A computed binder series against an SRPBCC domain-containing protein from Xylaria

The target is an SRPBCC domain-containing protein from the fungus Xylaria, and the sequence used here may be only one domain of it. The binder is a single chain of 87 residues, mostly helical. The structures are modelled and the outcomes are computed predictions; no binding has been measured.

Target sequence: MVSASATIEIARSPAQVRHVFIDFARFHEWCQGPVKAVQTLAPEGRIDIGDKVKVAFGGGISVTAEITENSPAEFRWRASLPGLLKAEHSFQFEESKVTPGSTTFVNSESFTGFLSLLSSGSHDGSSPGFEKFNQSLKQRAERLEES

Starting design: SKLEEIKKKMYDAFQRLVEIAKKRGEVPQNVKPEEEVVMYFIVRLPDYVAESLLKKYKDSPEAMKIIKEMFKLKKEFKKEVEKEESQ

Computed backbone of the complex, before any changes:
């Protein structure tokens, strides 16, 4: 299994951070890093498990992914190359153990498939793009409070 | 466009590597990857995957050449995207 992840502390509750994240229509206002847009494909913008989203990246790269988790603590999607590779991209809104009332936000992606590559074992790598995304989410969430 | 040209070359290189993997019994014979999804994975895989692939295929000059070509094209792709995003 190959994975990449980045974690950040955000000075807002998990519900507040999640609320910012799932408001995909407003991604263009704050989002930085590899994910440029998330487009809901289900009627009325539904985002239930099993629904599809189109995830856009720079350079004209996009993928249609299936939502595999949508809970207060986690939003997750999966993209597949059947018979070759599968990617699960997870966004976790955990209560911070460092600062009560804050969020530990985990942005991670794991890859499975392509047997010889996967048998190389677990390999965690830092991801500058995920760090950039996390920082932009932090800045947005911490700014939205009315003063 | 230049981005589309790079993407086509990356896709072609990936397909050649998959054929080598099929011959080695590492991948099912009937896989037919769609270009859009292949591009997503190539762009999204961590850069250290290149080193792992080169180690795994060190006894195949053909595979080594393909892997090096793929990651050279990935670098060119990222550079071209940055150029377009910087205006």

In its modelled pose, the starting design lays its first two helices and the loop between them over a largely hydrophobic surface of the target. Binder Phe41, on helix 2, lies against target Ala79, Ser80, Leu81, Leu85, Lys86, Ala87 and Phe111. Its neighbour Tyr40 reaches target Phe57, Val63, Ala79 and Ala87 and hydrogen-bonds to target Glu109, which also forms a salt bridge with binder Arg44. Binder Glu36 hydrogen-bonds to target Ser62. From helix 1, binder Phe14 meets target Leu84, while binder Val27 and Val31, in the loop, also reach Leu84. Binder Tyr48, on helix 3, touches target Val2 and His123, and binder Glu85, on helix 4, pairs with target Lys36. This design serves as the current lead.

Under F41R and V81L, the predicted affinity of this binder does not move, and the starting design remains the current lead. Phe41 gives up most of its hydrophobic contacts; Arg41 keeps target Leu85 and Phe111 and hydrogen-bonds to the backbone of Leu115. That new polar contact may offset part of the loss. On helix 4, Val81 rests on target Gly58, whereas Leu81 only grazes Gly58 and Gly59.

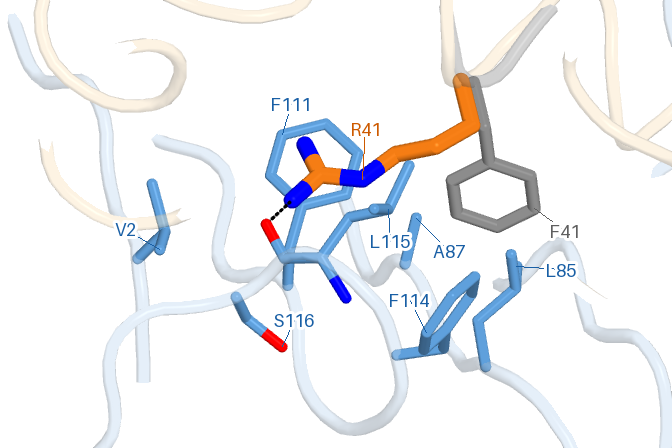
Close-up of F41R, with the old side chain in gray, the new one in orange and target residues, including Leu85, Phe111 and Leu115, in blue. Here and below, any dashes link polar atoms that lie close in one sampled model; the text follows the consensus of the predictions, so the two can differ.

The E26D/V37A mutant is predicted to show stronger binding than the current lead, so it becomes the new lead. Position 37 is on helix 2, where both the old valine and the new alanine touch target Leu81. Position 26 is in the loop after helix 1; Glu26 has no lasting target contact, and Asp26 makes only a slight one with Phe114. These contacts do not explain the predicted gain, and the pair leaves its source unassigned.

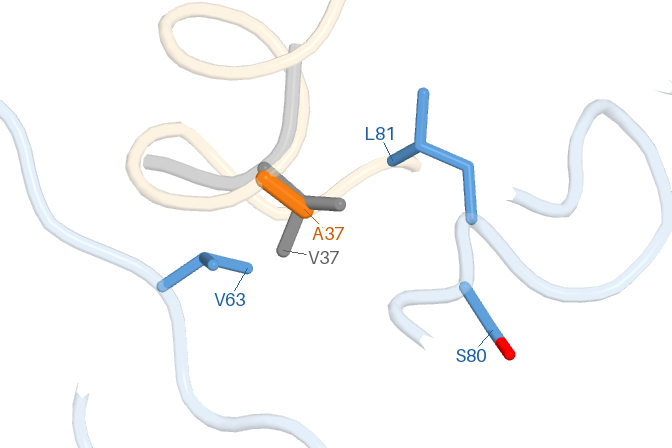
Close-up of V37A, with target residues Val63, Ser80 and Leu81.

M39L together with F41H yields a binder that, compared to the current lead, is predicted to grip the target just as firmly; the lead stays as it is. On helix 2, Leu39 keeps the contact that Met39 makes with target Ile61. His41 retains Ala79, Ser80, Leu81, Leu85 and Phe111 but loses Lys86 and Ala87, while hydrogen-bonding to the backbone of Ala79. A smaller, more polar ring may trade some hydrophobic contact for that bond.

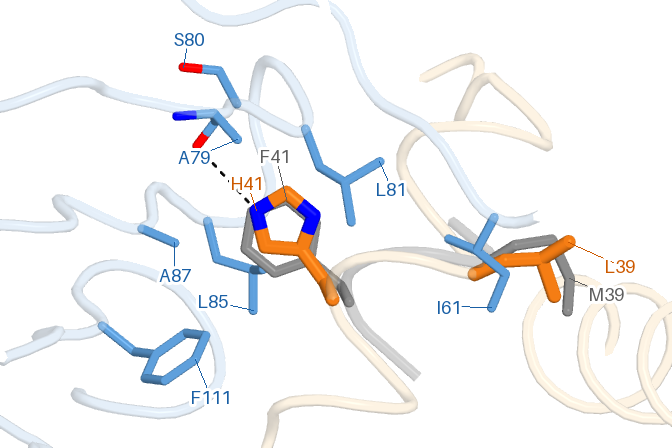
Close-up of F41H and M39L, with target residues including Ile61, Ala79, Leu81 and Phe111.

Summary line: R44F with Y48E, and predicted binding to the target. Direction: upward. This mutant becomes the current lead. At the end of helix 2, Arg44 touches target Pro34, Phe57 and Phe111 and forms a salt bridge with Glu109; Phe44 keeps only Pro34 and Phe57. Tyr48, on helix 3, gives up Val2 and His123, and Glu48 touches nothing on the target. Contacts are lost on balance, so they do not account for the gain, though an aromatic ring plausibly suits Pro34 and Phe57.

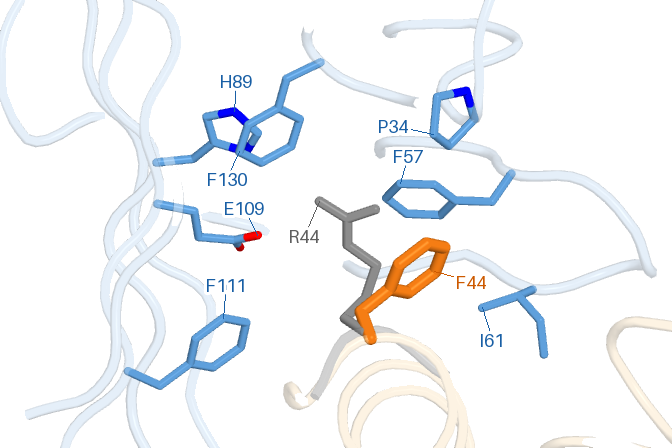
Close-up of R44F, with target residues including Pro34, Phe57, Glu109 and Phe111.

Incorporating K7M and F41W is expected to reduce affinity sharply, and the current lead is kept. In that lead, Lys7 on helix 1 hydrogen-bonds to the backbone of target Gly59, and Phe41 fills its hydrophobic site. The mutant has no reliably modelled pose, so its new contacts cannot be read. Tryptophan is larger than phenylalanine and may be too bulky for the site, but the loss of lysine's charge is an equally open explanation.

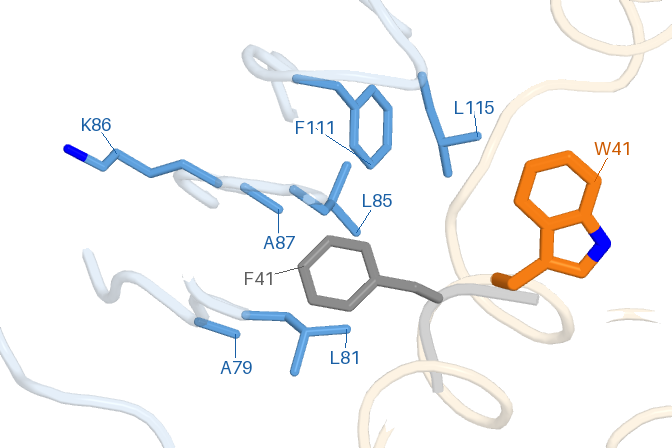
Close-up of F41W, with target residues including Ala79, Leu81, Leu85 and Phe111.

Under K7R and E48G, the predicted affinity of this binder moves far downward; the current lead does not change. Arg7 still hydrogen-bonds to the backbone of target Gly59, as Lys7 does. On helix 3, Glu48 has no target contact, while Gly48 hydrogen-bonds through its own backbone to target Ser122. Nearby, binder Val49 loses target Leu118, and binder Leu53 exchanges Leu117 for Leu118. Glycine tends to loosen helices, which may contribute, but K7R cannot be excluded as the cause.

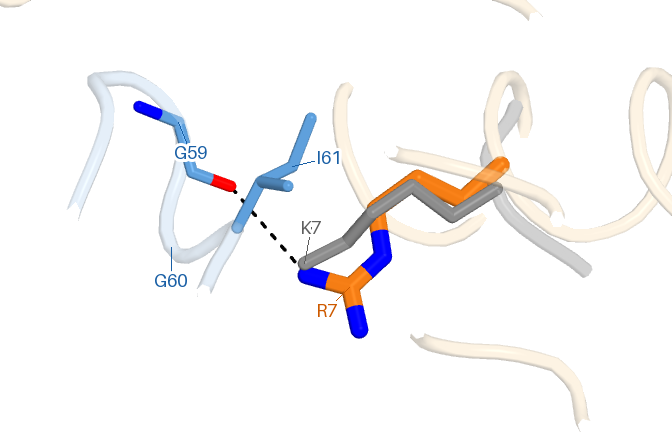
Close-up of K7R, with target residues Gly59, Gly60 and Ile61.

The V27P/E85F mutant is predicted to show far weaker binding than the current lead, which therefore stands. Pro27, in the loop, keeps the contacts of Val27 with target Leu84 and Phe114. On helix 4, Glu85 forms a salt bridge with target Lys36; Phe85 instead lies against Lys36 and Gly58. Losing that charge pairing may be part of the problem, though the effect of proline on the loop is not isolated.

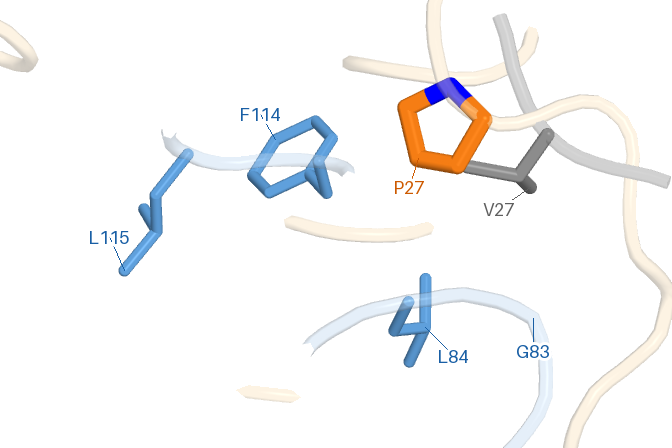
Close-up of V27P, with target residues Gly83, Leu84, Phe114 and Leu115.

F14K with V18I yields a binder that, compared to the current lead, is predicted to grip the target far less firmly; the lead is retained. Both positions are on helix 1. Phe14 sits against target Leu81 and Leu84, and Lys14 holds neither. Position 18 makes only a light contact with Leu84, whether valine or isoleucine. A charged lysine is a poor substitute for an aromatic ring beside two leucines, which probably explains much of the drop.

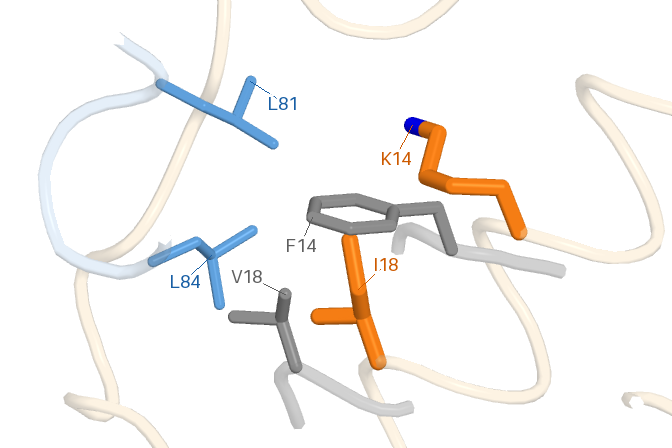
Close-up of F14K and V18I, with target residues Leu81 and Leu84.

Summary line: E36G with F41Y, and predicted binding to the target. Direction: steeply downward. The current lead stays in place. On helix 2, Glu36 has a salt bridge with target Lys54 and hydrogen bonds to Ser62 and Thr64; Gly36 leaves only faint contacts with Ile61, Ser62 and Val63. Tyr41 drops Ala79, Ser80 and Lys86 as packing partners but hydrogen-bonds to the backbones of Ala79 and Ala87. The loss of glutamate's charge and polar contacts is a likely contributor, although position 41 changes too.

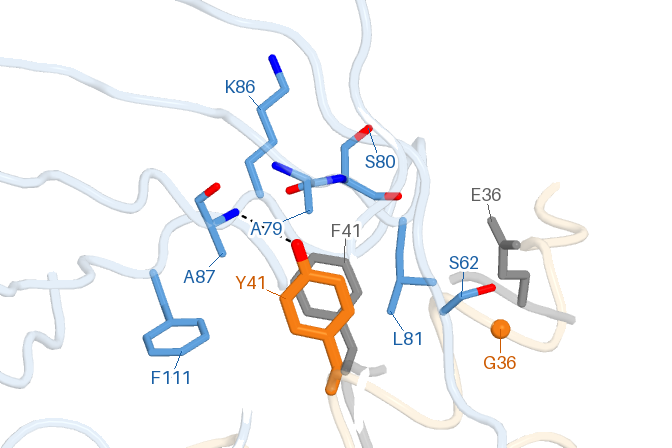
Close-up of F41Y and E36G, with target residues including Ser62, Ala79, Leu81 and Phe111.

Incorporating F44M and E48F is predicted to reduce affinity, and the current lead is not replaced. Met44 touches the same target residues as Phe44, Pro34 and Phe57. Phe48 gains target Val2, which Glu48 does not reach, while binder Pro46 loses that same residue. The contacts hardly distinguish the two designs; the absence of an aromatic ring at 44 may matter, but the new phenylalanine on helix 3 is not ruled out.

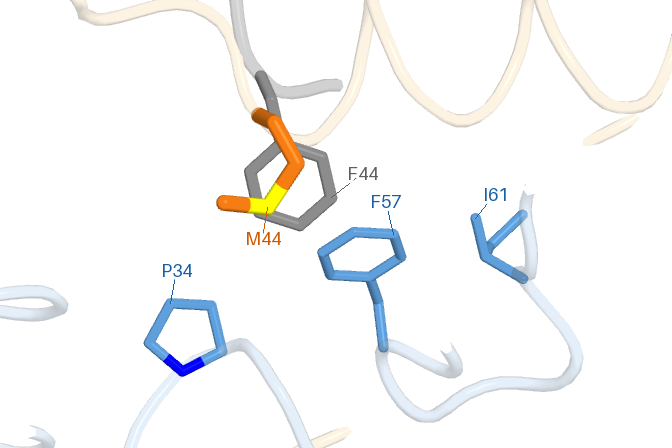
Close-up of F44M, with target residues Pro34, Phe57 and Ile61.

Under Y40F and F41I, the predicted affinity of this binder moves far downward, and the lead carries on unchanged. Phe40 keeps target Phe57 and Val63 but loses Ala79 and the hydrogen bond to Glu109, which needs tyrosine's hydroxyl. Ile41 holds only Leu81 and Leu85 of the seven target residues that Phe41 touches. Isoleucine's smaller, non-aromatic side chain probably covers too little of this site; how much each replacement costs remains unknown.

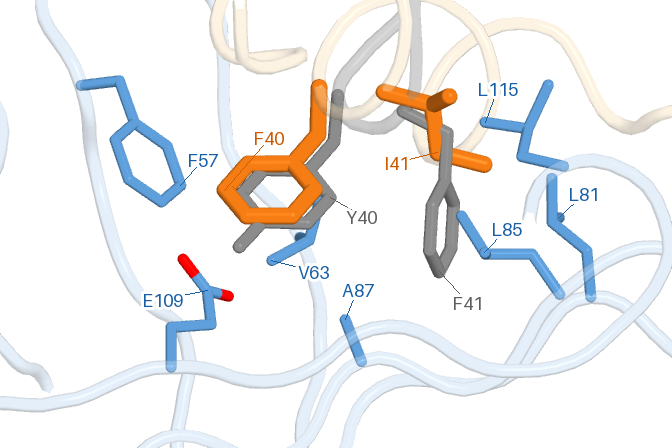
Close-up of Y40F and F41I, with target residues including Phe57, Leu81, Leu85 and Glu109.

The V27R/Y40R mutant is predicted to show far weaker binding than the current lead, which is kept. Arg27 retains target Phe114 but loses Leu84. Arg40 gives up Phe57, Val63, Ala79 and the hydrogen bond to Glu109, turning instead to Ile61 and the backbone of Ser62. The whole pose shifts, and binder Val31 and Pro33 also lose Leu84. Two added positive charges at largely hydrophobic contacts may favor this displacement.

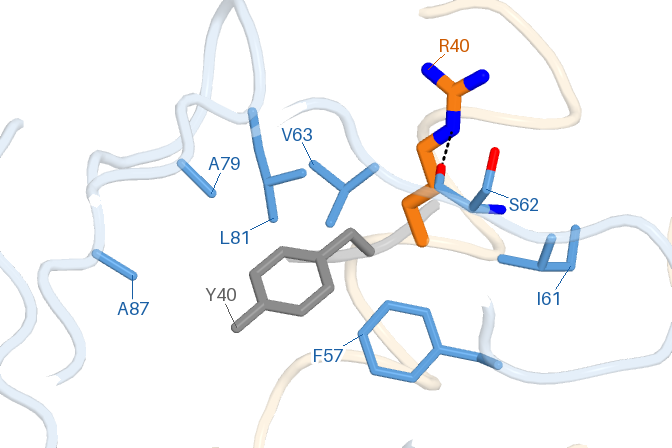
Close-up of Y40R, with target residues including Phe57, Ile61, Ser62 and Val63.

K7R with A63G yields a binder that, compared to the current lead, is predicted to grip the target less firmly, so the lead is not replaced. Arg7 hydrogen-bonds to the backbone of target Gly60, where Lys7 uses that of Gly59. Position 63, on helix 4, has no target contact before or after. Elsewhere, binder Pro28, Val49 and Leu53 each lose a contact. A glycine in helix 4 may weaken the scaffold, but the arginine could also be responsible.

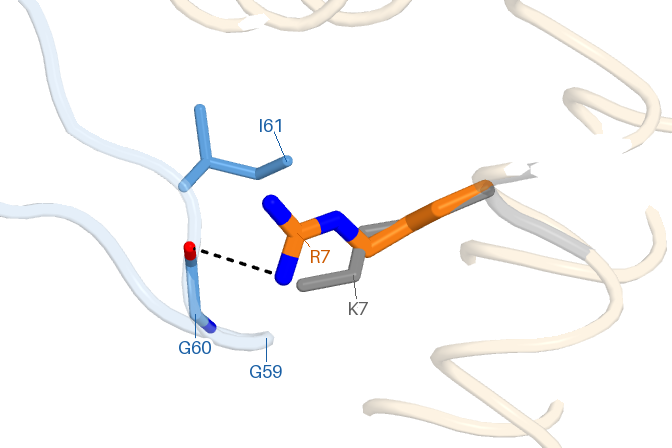
Close-up of K7R, with target residues Gly59, Gly60 and Ile61.

Summary line: A37I with P46D, and predicted binding to the target. Direction: steeply downward. The current lead remains. Ile37 touches target Leu81, as Ala37 does. In the loop before helix 3, Pro46 sits against target Val2 and Phe111, and Asp46 reaches neither. The hydrogen bond from binder Glu36 to Ser62 is lost, as are the contacts of binder Phe41 with Ala79 and Ser80. Aspartate's charge is ill suited to a hydrophobic patch, though bulk at 37 may also disturb helix 2.

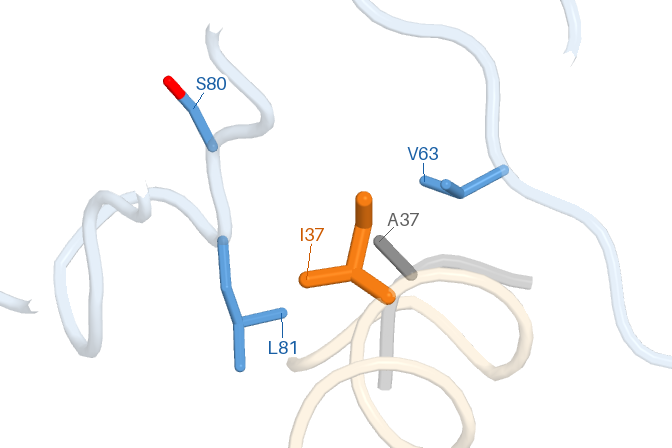
Close-up of A37I, with target residues Val63, Ser80 and Leu81.

Incorporating A37E and F41Y is expected to reduce affinity sharply; the lead is unaltered. Glu37 still lies against target Leu81, as Ala37 does. Tyr41 keeps nearly all the contacts of Phe41, losing only Lys86, and hydrogen-bonds to the backbones of Ala79 and Ser80. Meanwhile, binder Phe14 loses Leu81 and binder Glu36 loses Ser62. A charge placed against a leucine is a plausible cause, but the replacements are not separated.

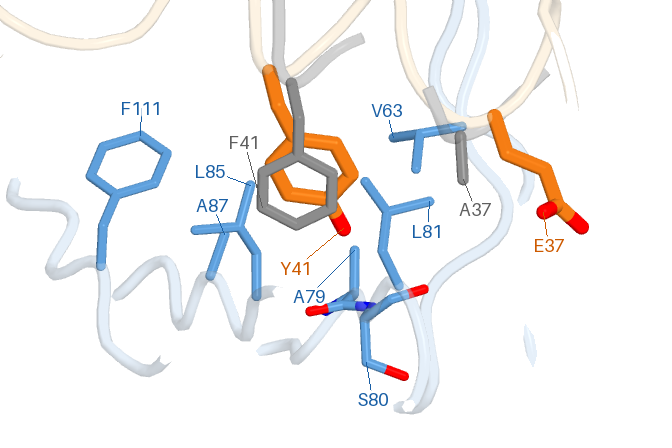
Close-up of F41Y and A37E, with target residues including Ala79, Ser80, Leu81 and Phe111.

Under V27I and M39L, the predicted affinity of this binder moves upward, and the mutant becomes the current lead. Ile27 meets target Leu84 and Phe114, just as Val27 does, and Leu39 meets Ile61, just as Met39 does. Binder Pro28 loses its contact with Gly83. The contacts therefore do not explain the gain; isoleucine's slightly larger hydrophobic side chain may fill the loop site better, but M39L could equally be responsible.

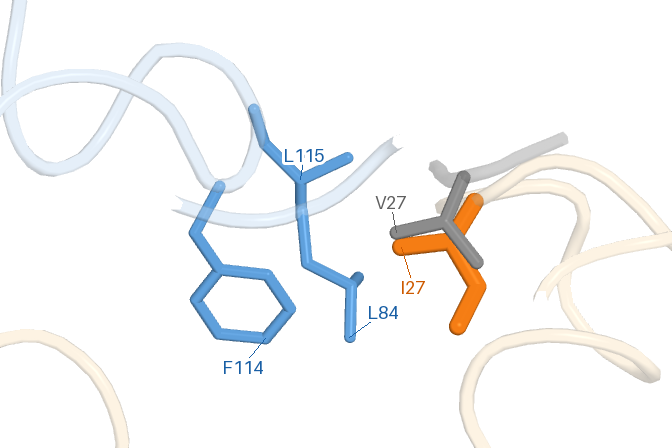
Close-up of V27I, with target residues Leu84, Phe114 and Leu115.

The K58R/M70I mutant is predicted to show binding on par with the current lead, which is retained. Position 58 lies in the loop after helix 3 and position 70 on helix 4. None of the four side chains, old or new, has a lasting contact with the target. Lysine to arginine preserves the positive charge, and methionine to isoleucine preserves hydrophobic character, consistent with little change.

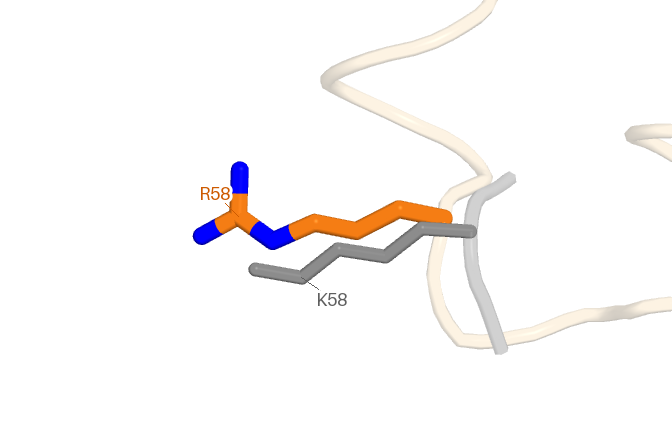
Close-up of K58R, where no target residue is close enough to be drawn.

The best design overall is the V27I/M39L mutant, which also carries E26D, V37A, R44F and Y48E. It is predicted to bind far better than the starting design, and its modelled interface is confident.

Final design: SKLEEIKKKMYDAFQRLVEIAKKRGDIPQNVKPEEEAVLYFIVFLPDEVAESLLKKYKDSPEAMKIIKEMFKLKKEFKKEVEKEESQ

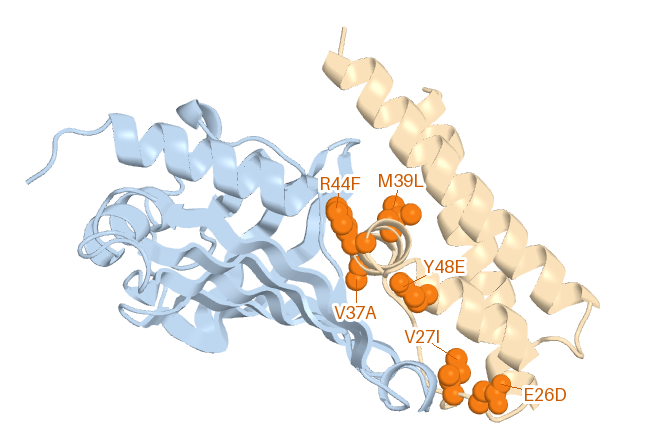
The whole final complex, with the target in pale blue, the binder in pale orange and the side chains that differ from the start as orange spheres.

Taken together, the predictions favor a binder whose helix 2 covers the target's hydrophobic surface and keeps a few polar anchors. Phenylalanine at 41 makes the broadest contact, from target Ala79 to Phe111. Tryptophan, tyrosine and isoleucine there appear only in much weaker predicted mutants, always beside a second replacement. Arginine and histidine appear in mutants that hold level, so the site is not strictly hydrophobic; M39L, present with histidine, could also mask a cost.

Tyrosine at 40 combines an aromatic ring near target Phe57 and Val63 with a hydrogen bond to Glu109, and both mutants that lack it are predicted to fall far. Glutamate at 36 suits target Lys54, Ser62 and Thr64. At 44, phenylalanine beside Pro34 and Phe57 is favored over arginine and methionine, subject to the changes made at 48. Small alanine at 37 is the favored choice against Leu81, though it arrives together with E26D; isoleucine and glutamate occur only in mutants predicted to be far weaker.

On helix 1, the predictions favor an aromatic side chain at 14 against Leu81 and Leu84, and lysine at 7 near the Gly59 backbone, with the methionine and arginine results still confounded. In the loop, isoleucine or valine at 27 suits Leu84 and Phe114, while proline and arginine carry risk. Leucine at 39 appears to serve as well as methionine beside Ile61. Proline at 46 and glutamate at 85, facing Lys36, are best kept. What to avoid is charge placed against the leucines at 81 and 84, loss of the polar anchors and, more tentatively, glycine within the helices.